Substitutions in a nanobody directed at the helical face of a Toprim domain protein

The surface covered by the starting nanobody lay on the Toprim domain-containing protein of Desulfurobacterium, across a helix near the amino terminus and a second helical stretch near the carboxyl terminus. It mixed aromatic and aliphatic side chains with charged ones. All structures and effects described here were computed by structure prediction, and none was measured.

The target sequence was: MEREKQRKLKLWLMELKNFINRTENTIIVVEGKRDKIALKKFGIDRVYPLKGKGFHDFAQILSDEIKPQSIILITDFDPEGEIIFQKLQKIFSRYNLPIDTSFREELRKTGIKFVEEIPKRIFK

The starting nanobody was: QVQLVESGGGLVQPRGSLRLSCAASGFTFSLYIMSWYRQAPGKEREMVSTISYLGFFTNYSDSVKGRFTISRDNAKNTVYLHMNSLKPEDTAVYYCNAENNPRNPWGQGTQVTVSS

Here is the predicted structure of the unmutated complex.
Amino acid sequence: MEREKQRKLKLWLMELKNFINRTENTIIVVEGKRDKIALKKFGIDRVYPLKGKGFHDFAQILSDEIKPQSIILITDFDPEGEIIFQKLQKIFSRYNLPIDTSFREELRKTGIKFVEEIPKRIFK
Amino acid sequence: QVQLVESGGGLVQPRGSLRLSCAASGFTFSLYIMSWYRQAPGKEREMVSTISYLGFFTNYSDSVKGRFTISRDNAKNTVYLHMNSLKPEDTAVYYCNAENNPRNPWGQGTQVTVSS
């Protein structure tokens, strides 16, 4: 139960890091700075928090300047995080941005509710 | 050129087993979630199973859960579907797919027929 969820979370991290390392320009979009800090503890560095950004302005920068090959959207699984996820998908799709949703769906299966919890779950 | 080639189908008795294979070429196999779909005559193509990039996460439709097992071998660029406890309702042409591949390739599929 707890050990199985922890194992799934470790496997999730392994797949994420492997994917990022095998692509040239993948970024991860999270809700806030705490989420970015949490992922950095595992060596995941190309993480962009949404807090303090207009979503259309951010999509424009991604489309015109950063031009990522893939954007991994990872928001929290509380009601606010689900709303943000749906809104980002709609906006980023309008800008023809290459969205990945599979990592978020796999993360859901680990039982994590908040992205910032990942280090606590791994190290407990 | 992106190509998917399914094999391993055939005629089998109820409660029998089959192992399907899908050989991939022309793209970086390990960067794609792989899936199996099936299409019975007169029906829409339906998803059967999916497997993540390194194989750590799998999903199954309710109709096959507990009976089918998806696996992949990234060194051989191959995805497999091991089917157990086959039923006549499993009769279909089975296709593999590389999810979100921009070429969106489909192979010819492999026919699975379970006698009634």

Residues are numbered sequentially along each chain, without an antibody numbering scheme. Each variant was made from the best design so far.

The first variant carried N101W in CDR3, where the binder's Asn101 had no steady contact with the target. It was predicted to bind more weakly than the starting design. The complex could not be modelled with confidence, so no contacts were available to explain the loss.

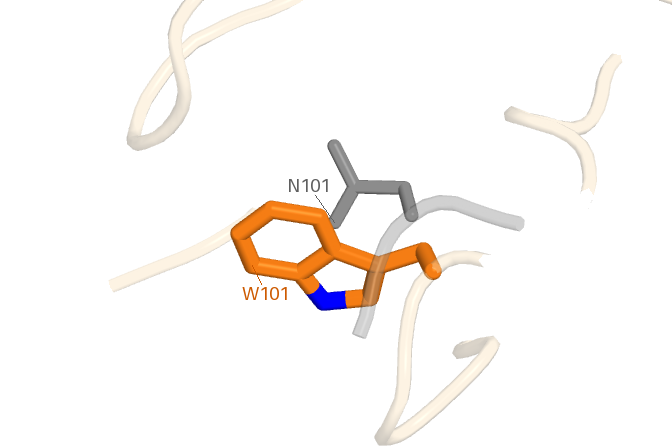
N101W is shown with no target residue near enough to draw; close-ups have the old side chain in gray, the new in orange and target residues in blue. Here and below, any dashes link polar atoms that lie close in one sampled model; a bond that most other predictions lack is treated as absent in the text.

F57M replaced a CDR2 phenylalanine that rested against the target's Lys8, Leu11, Trp12 and Glu106. Computed binding went down sharply, and the nanobody's placement became uncertain. In this background, the broad aromatic contact may have been needed to seat the loop.

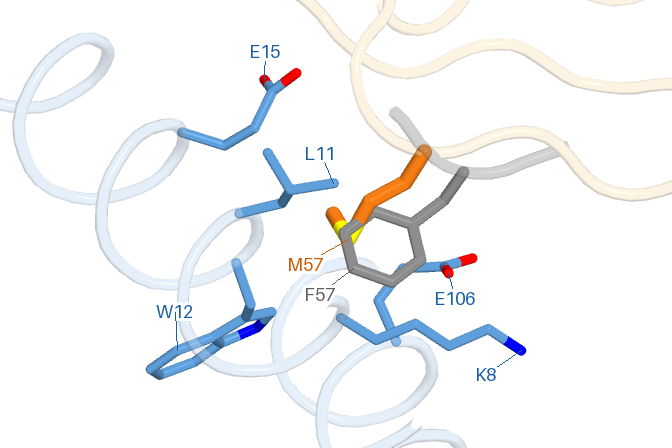
F57M is shown with target Lys8, Leu11, Trp12, Glu15 and Glu106.

The next variant was L54W/F57M/E99K. The binder's Leu54 had touched target Glu15 and Asn18, Phe57 had covered the patch around target Trp12, and Glu99 in CDR3 had no steady partner. The combination was expected to enhance affinity greatly and became the best design so far. Trp54 kept the backbone hydrogen bond to target Glu15 and lay against Asn18, Phe19 and Arg22. Met57 met target Trp12, Glu15 and Glu106, while Lys99 formed a salt bridge with target Glu105. The backbones of binder Tyr53 and Gly55 also bonded to Glu15, although hydrogen bonds to target Arg22 and Ser102 were lost. Wider coverage of the helix and closer enclosure of Glu15 may have helped, but no single substitution could be credited.

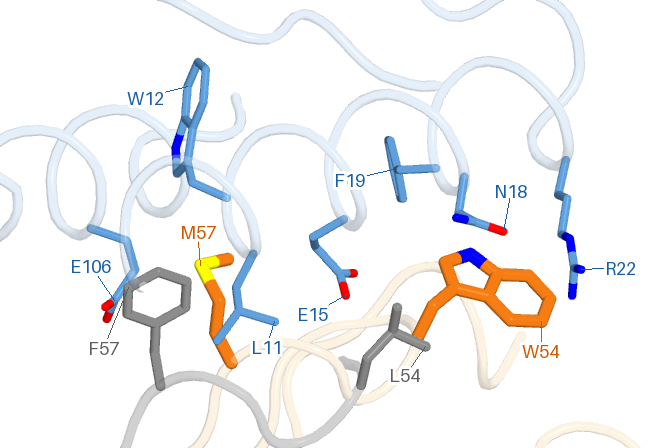
F57M and L54W are shown with target Trp12, Glu15, Asn18, Phe19, Arg22 and Glu106.

W54V/M57F/N59D altered the two new CDR2 packing residues along with the binder's Asn59, which hydrogen-bonded to target Glu106 and Lys109. Much weaker binding was predicted. Val54 did not reach target Phe19 or Arg22, Phe57 lay around target Trp12, Asp59 had no lasting partner, and the Lys99 salt bridge disappeared. Reduced packing and an acid placed near Glu106 could both have contributed.

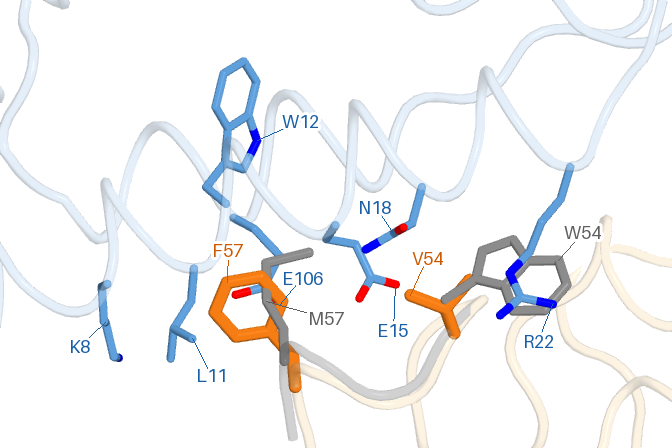
W54V and M57F are shown with target Leu11, Trp12, Glu15, Asn18, Arg22 and Glu106.

In L31E/F56W/K99S, the binder's Leu31 had touched target Phe19, Thr23 and Gln69, its Phe56 had lain along target Met14, Glu15 and Asn18, and its Lys99 had paired with target Glu105. Computed binding fell steeply, and no reliable arrangement emerged. A charge beside Phe19, crowding by the larger ring and loss of the salt bridge were all possible causes.

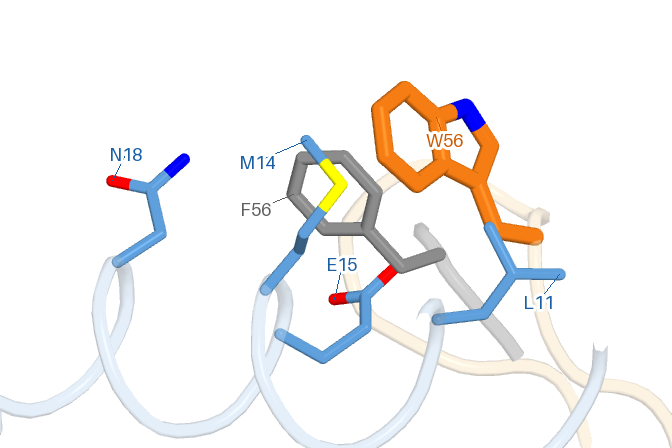
F56W is shown with target Leu11, Met14, Glu15 and Asn18.

I33Q changed a CDR1 isoleucine that only grazed the target's Ser102. The substitution was expected to reduce affinity considerably, even though Gln33 gained a hydrogen bond to that serine. The contacts did not explain the loss; perhaps isoleucine supported the binder's own loops.

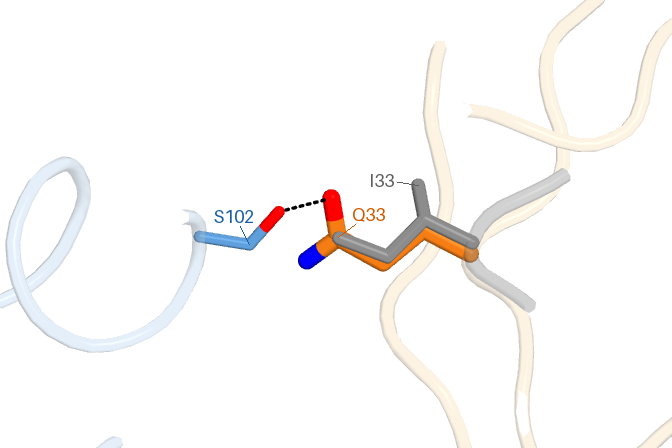
I33Q is shown with target Ser102.

The binder's Ser52, which sat against target Glu15 and hydrogen-bonded to it, was exchanged in S52D. This variant was predicted to bind far more weakly and could not be placed reliably. Aspartate probably removed a hydrogen-bond donor while setting one negative charge against another.

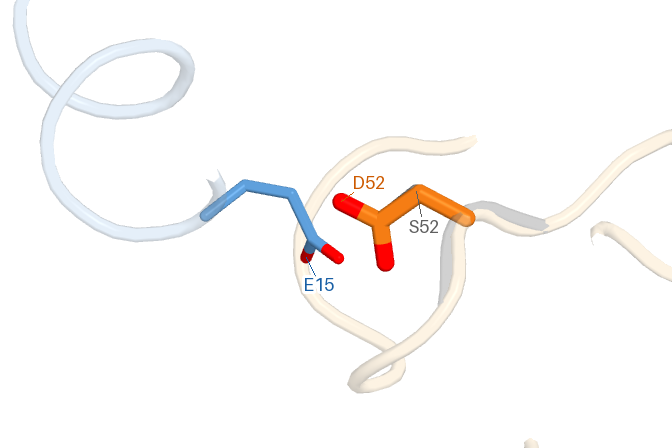
S52D is laid onto the earlier design's pose beside target Glu15.

W54A removed the binder's indole ring from target Asn18, Phe19 and Arg22. Computed binding went down markedly. Ala54 retained its backbone bond to target Glu15, but its packing was confined to Asn18, and the neighbouring Gly55 lost its own bond to Glu15. Reach along the helix therefore appeared to matter.

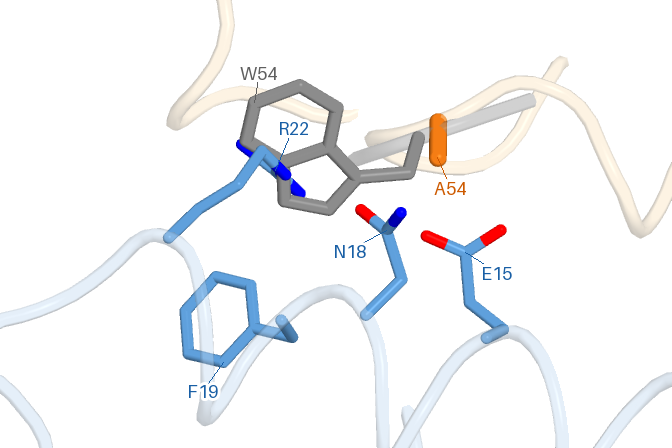
W54A is shown with target Glu15, Asn18, Phe19 and Arg22.

M57F restored the binder's original residue where methionine touched target Trp12, Glu15 and Glu106. The reversion was expected to reduce affinity greatly. Of those partners, Phe57 kept only Glu106. Since the opposite exchange had been harmful in the starting design, the preference seemed to depend on context, with flexible methionine perhaps fitting better once Trp54 was present.

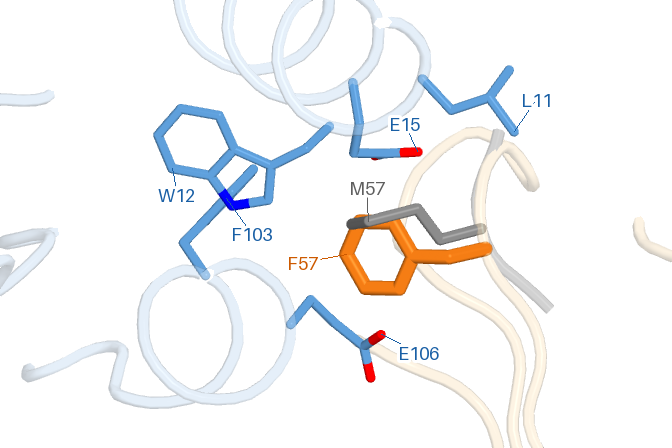
M57F is shown with target Leu11, Trp12, Glu15, Phe103 and Glu106.

N101W was then tried in the L54W/F57M/E99K background, where the binder's Asn101 still lacked a steady partner. The variant was predicted to bind more tightly, and the substitution was carried forward. Trp101 settled against target Ser93 and Ile99, while Met57 gained contact with target Phe103. The same substitution had hurt earlier, which suggested that the intervening changes had positioned CDR3 to use a large ring.

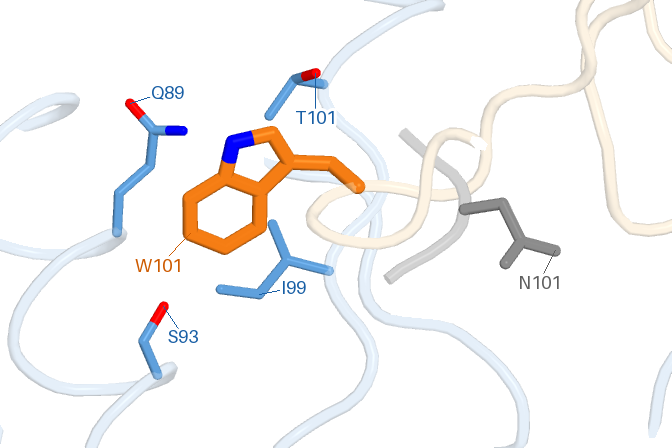
N101W is shown with target Gln89, Ser93, Ile99 and Thr101, the old binder laid onto the new pose.

P102R replaced the adjacent CDR3 proline, which made no persistent contact with the target. Computed binding went up substantially, making this the best design so far. Arg102 found no steady partner either, but the binder's Trp101 left target Ser93 and added Ser70, Pro98 and Asp100 to its contact with Ile99. The benefit was probably indirect, as removing proline's backbone constraint could have let the tryptophan settle more fully.

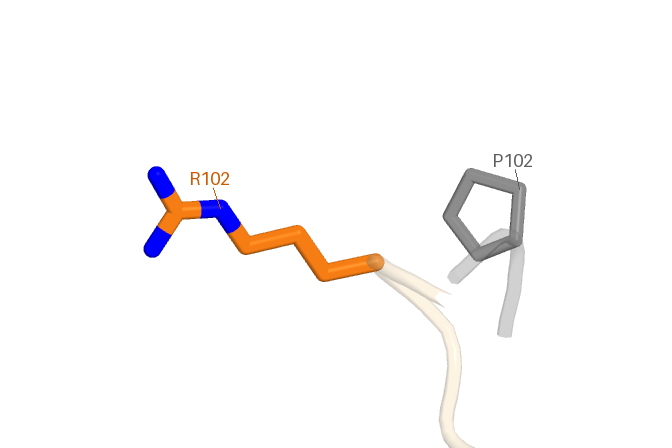
P102R is shown with the old binder laid onto the new pose and no target residue near enough to draw.

Y53R exchanged a CDR2 tyrosine that lay against target Phe19, Asp100 and Phe103 and hydrogen-bonded to Asp100. Predicted binding was much weaker. Arg53 still touched both phenylalanines, formed a salt bridge with Asp100 and bonded to target Ser102, but the binder's Phe56, Met57 and Trp101 lost contact with target Asn18, Phe103 and Asp100, respectively. The new polar bonds apparently could not replace an aromatic ring in this partly hydrophobic site.

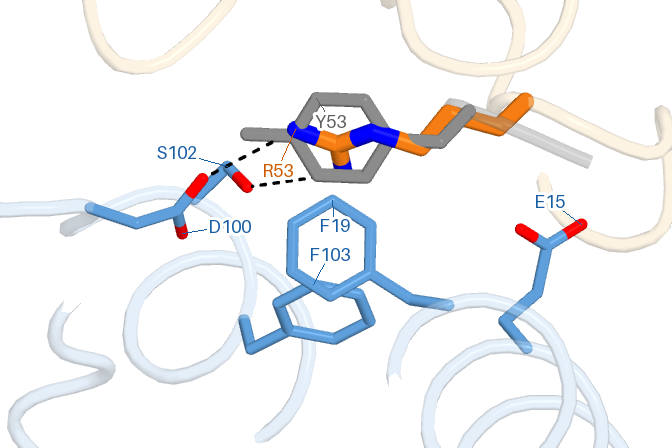
Y53R is shown with target Glu15, Phe19, Asp100, Ser102 and Phe103.

S52A/M57L/W101L changed the binder's serine bonded to target Glu15, its methionine beside target Trp12 and Phe103, and its tryptophan on target Ser70 and Pro98 to Asp100. Together they were expected to reduce affinity severely. Ala52 lacked the hydrogen bond, Leu57 touched target Leu11 but no longer Phe103, and Leu101 retained only Ile99. Any of these losses could have mattered.

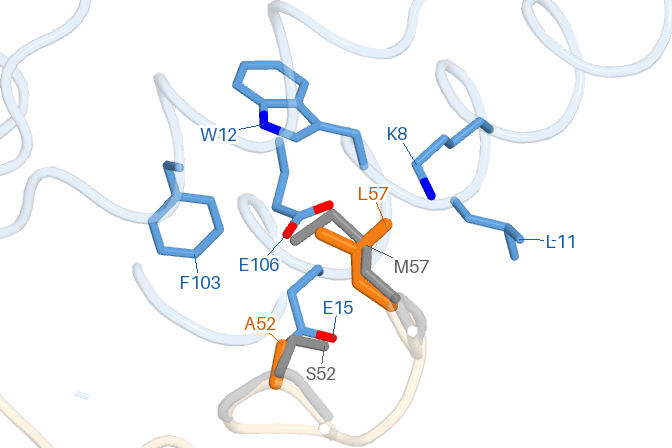
M57L and S52A are shown with target Leu11, Trp12, Glu15, Phe103 and Glu106.

S52D was revisited with the new CDR3 in place, again replacing the hydroxyl bonded to target Glu15. Computed binding dropped sharply, with no dependable model of the complex. The added CDR3 contacts seemed unable to offset the likely repulsion between carboxylates.

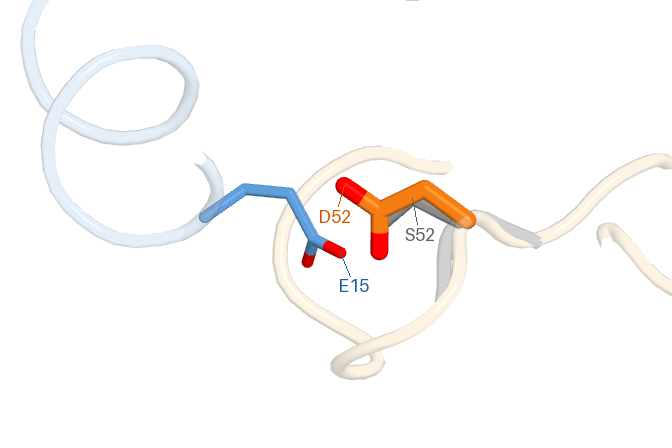
S52D is overlaid on the earlier design's pose with target Glu15.

S30A removed a hydroxyl from a CDR1 residue that only brushed target Phe19. Computed binding was essentially unchanged, and the serine was retained. Ala30 made the same glancing contact, consistent with a peripheral position.

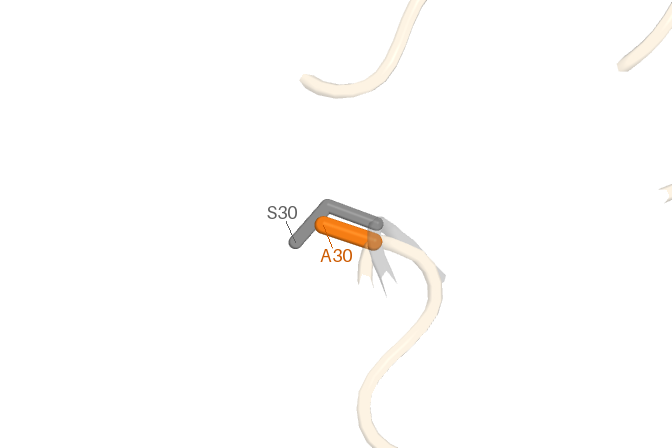
S30A is shown with no target residue near enough to draw.

W54M put a flexible side chain where the binder's tryptophan covered target Asn18, Phe19 and Arg22. The variant was predicted to bind about as tightly, and tryptophan stayed. Met54 reached the same residues and also lay against target Glu15, suggesting that a long, nonpolar side chain mattered more than aromaticity.

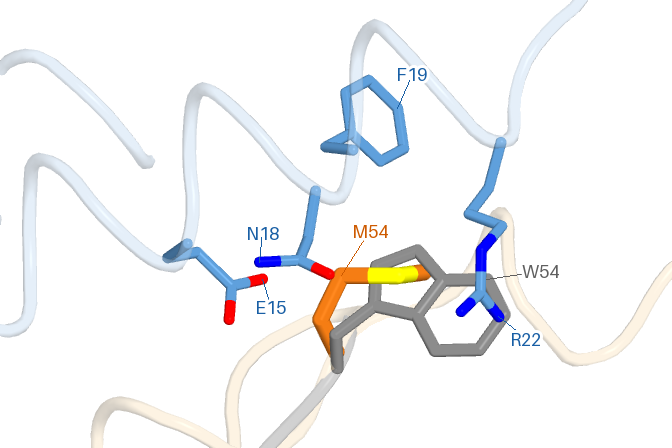
W54M is shown with target Glu15, Asn18, Phe19 and Arg22.

I33P returned to the binder's isoleucine at the edge of target Ser102. A large fall in computed binding followed. Pro33 still skimmed that serine, but the binder's Tyr53 lost its backbone bond to target Glu15, and CDR2 lost contact with target Leu11 and Phe103. The Lys99 salt bridge, which had lapsed in the best design so far, reappeared without compensating. As with glutamine, poorer support of the binding loops was a plausible cause.

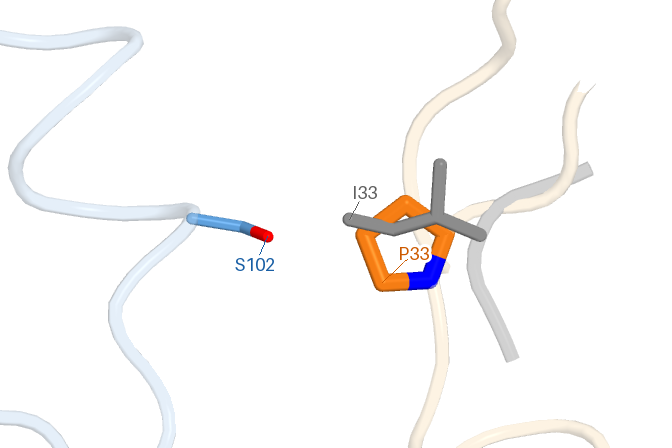
I33P is shown with target Ser102.

W54D introduced an acid in place of the binder's ring on target Asn18, Phe19 and Arg22. It was expected to reduce affinity strongly, and the binding geometry was left uncertain. Despite the nearby arginine, aspartate was probably too short and polar to cover Phe19, and target Glu15 may have repelled it.

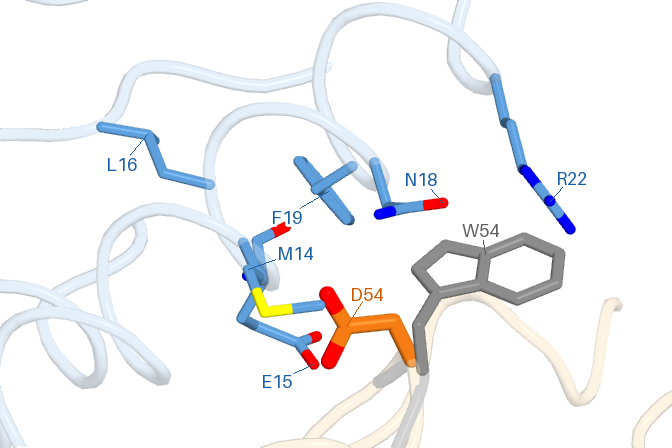
W54D is laid onto the earlier design's pose with target Met14, Glu15, Leu16, Asn18, Phe19 and Arg22.

G55Q added a side chain to the CDR2 glycine whose backbone bonded to target Glu15. The variant was predicted to bind much more weakly and had no well-defined position on the target. Glycine permits backbone angles unfavourable to other residues, and the turn around Glu15 may have required them.

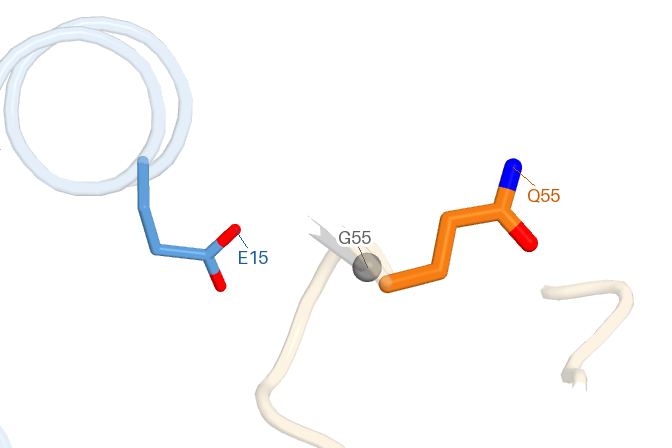
G55Q is shown with target Glu15.

The best design overall carried L54W/F57M/E99K/N101W/P102R. Its interface was modelled with confidence, and it was predicted to bind far more tightly than the starting nanobody.

Its sequence was: QVQLVESGGGLVQPRGSLRLSCAASGFTFSLYIMSWYRQAPGKEREMVSTISYWGFMTNYSDSVKGRFTISRDNAKNTVYLHMNSLKPEDTAVYYCNAKNWRRNPWGQGTQVTVSS

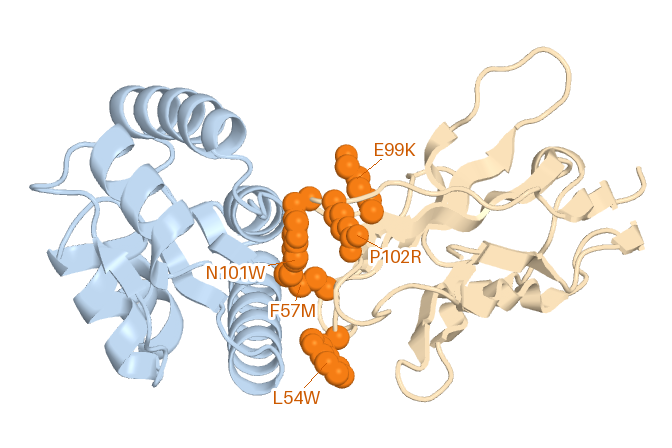
The whole final complex is shown with the target in pale blue, the binder in pale orange and side chains that differ from the start as orange spheres.

The predictions favoured a binder whose CDR2 wrapped the target's Glu15, using the Ser52 hydroxyl and the backbone of residues 53 to 56, with glycine at 55. Around this polar centre they favoured broad packing: tyrosine at 53 against target Phe19, Asp100 and Phe103, tryptophan or methionine at 54 reaching target Phe19 and Arg22, and, in that setting, methionine at 57 beside target Trp12. The binder's Leu31 and Phe56 added hydrophobic contact and its Asn59 bonded to target Glu106 and Lys109, although these positions, like 99, were never varied alone. With this core in place, CDR3 contributed through tryptophan at 101 on the target's Pro98 to Asp100 loop, helped by arginine in place of proline at 102. The predictions disfavoured acids at binder positions 52 and 54, a short side chain at 54, arginine at 53, glutamine at 55, and glutamine or proline in place of Ile33. A new hydrogen bond or salt bridge did not ensure better computed binding, and the preferences at 57 and 101 depended on the rest of the binder.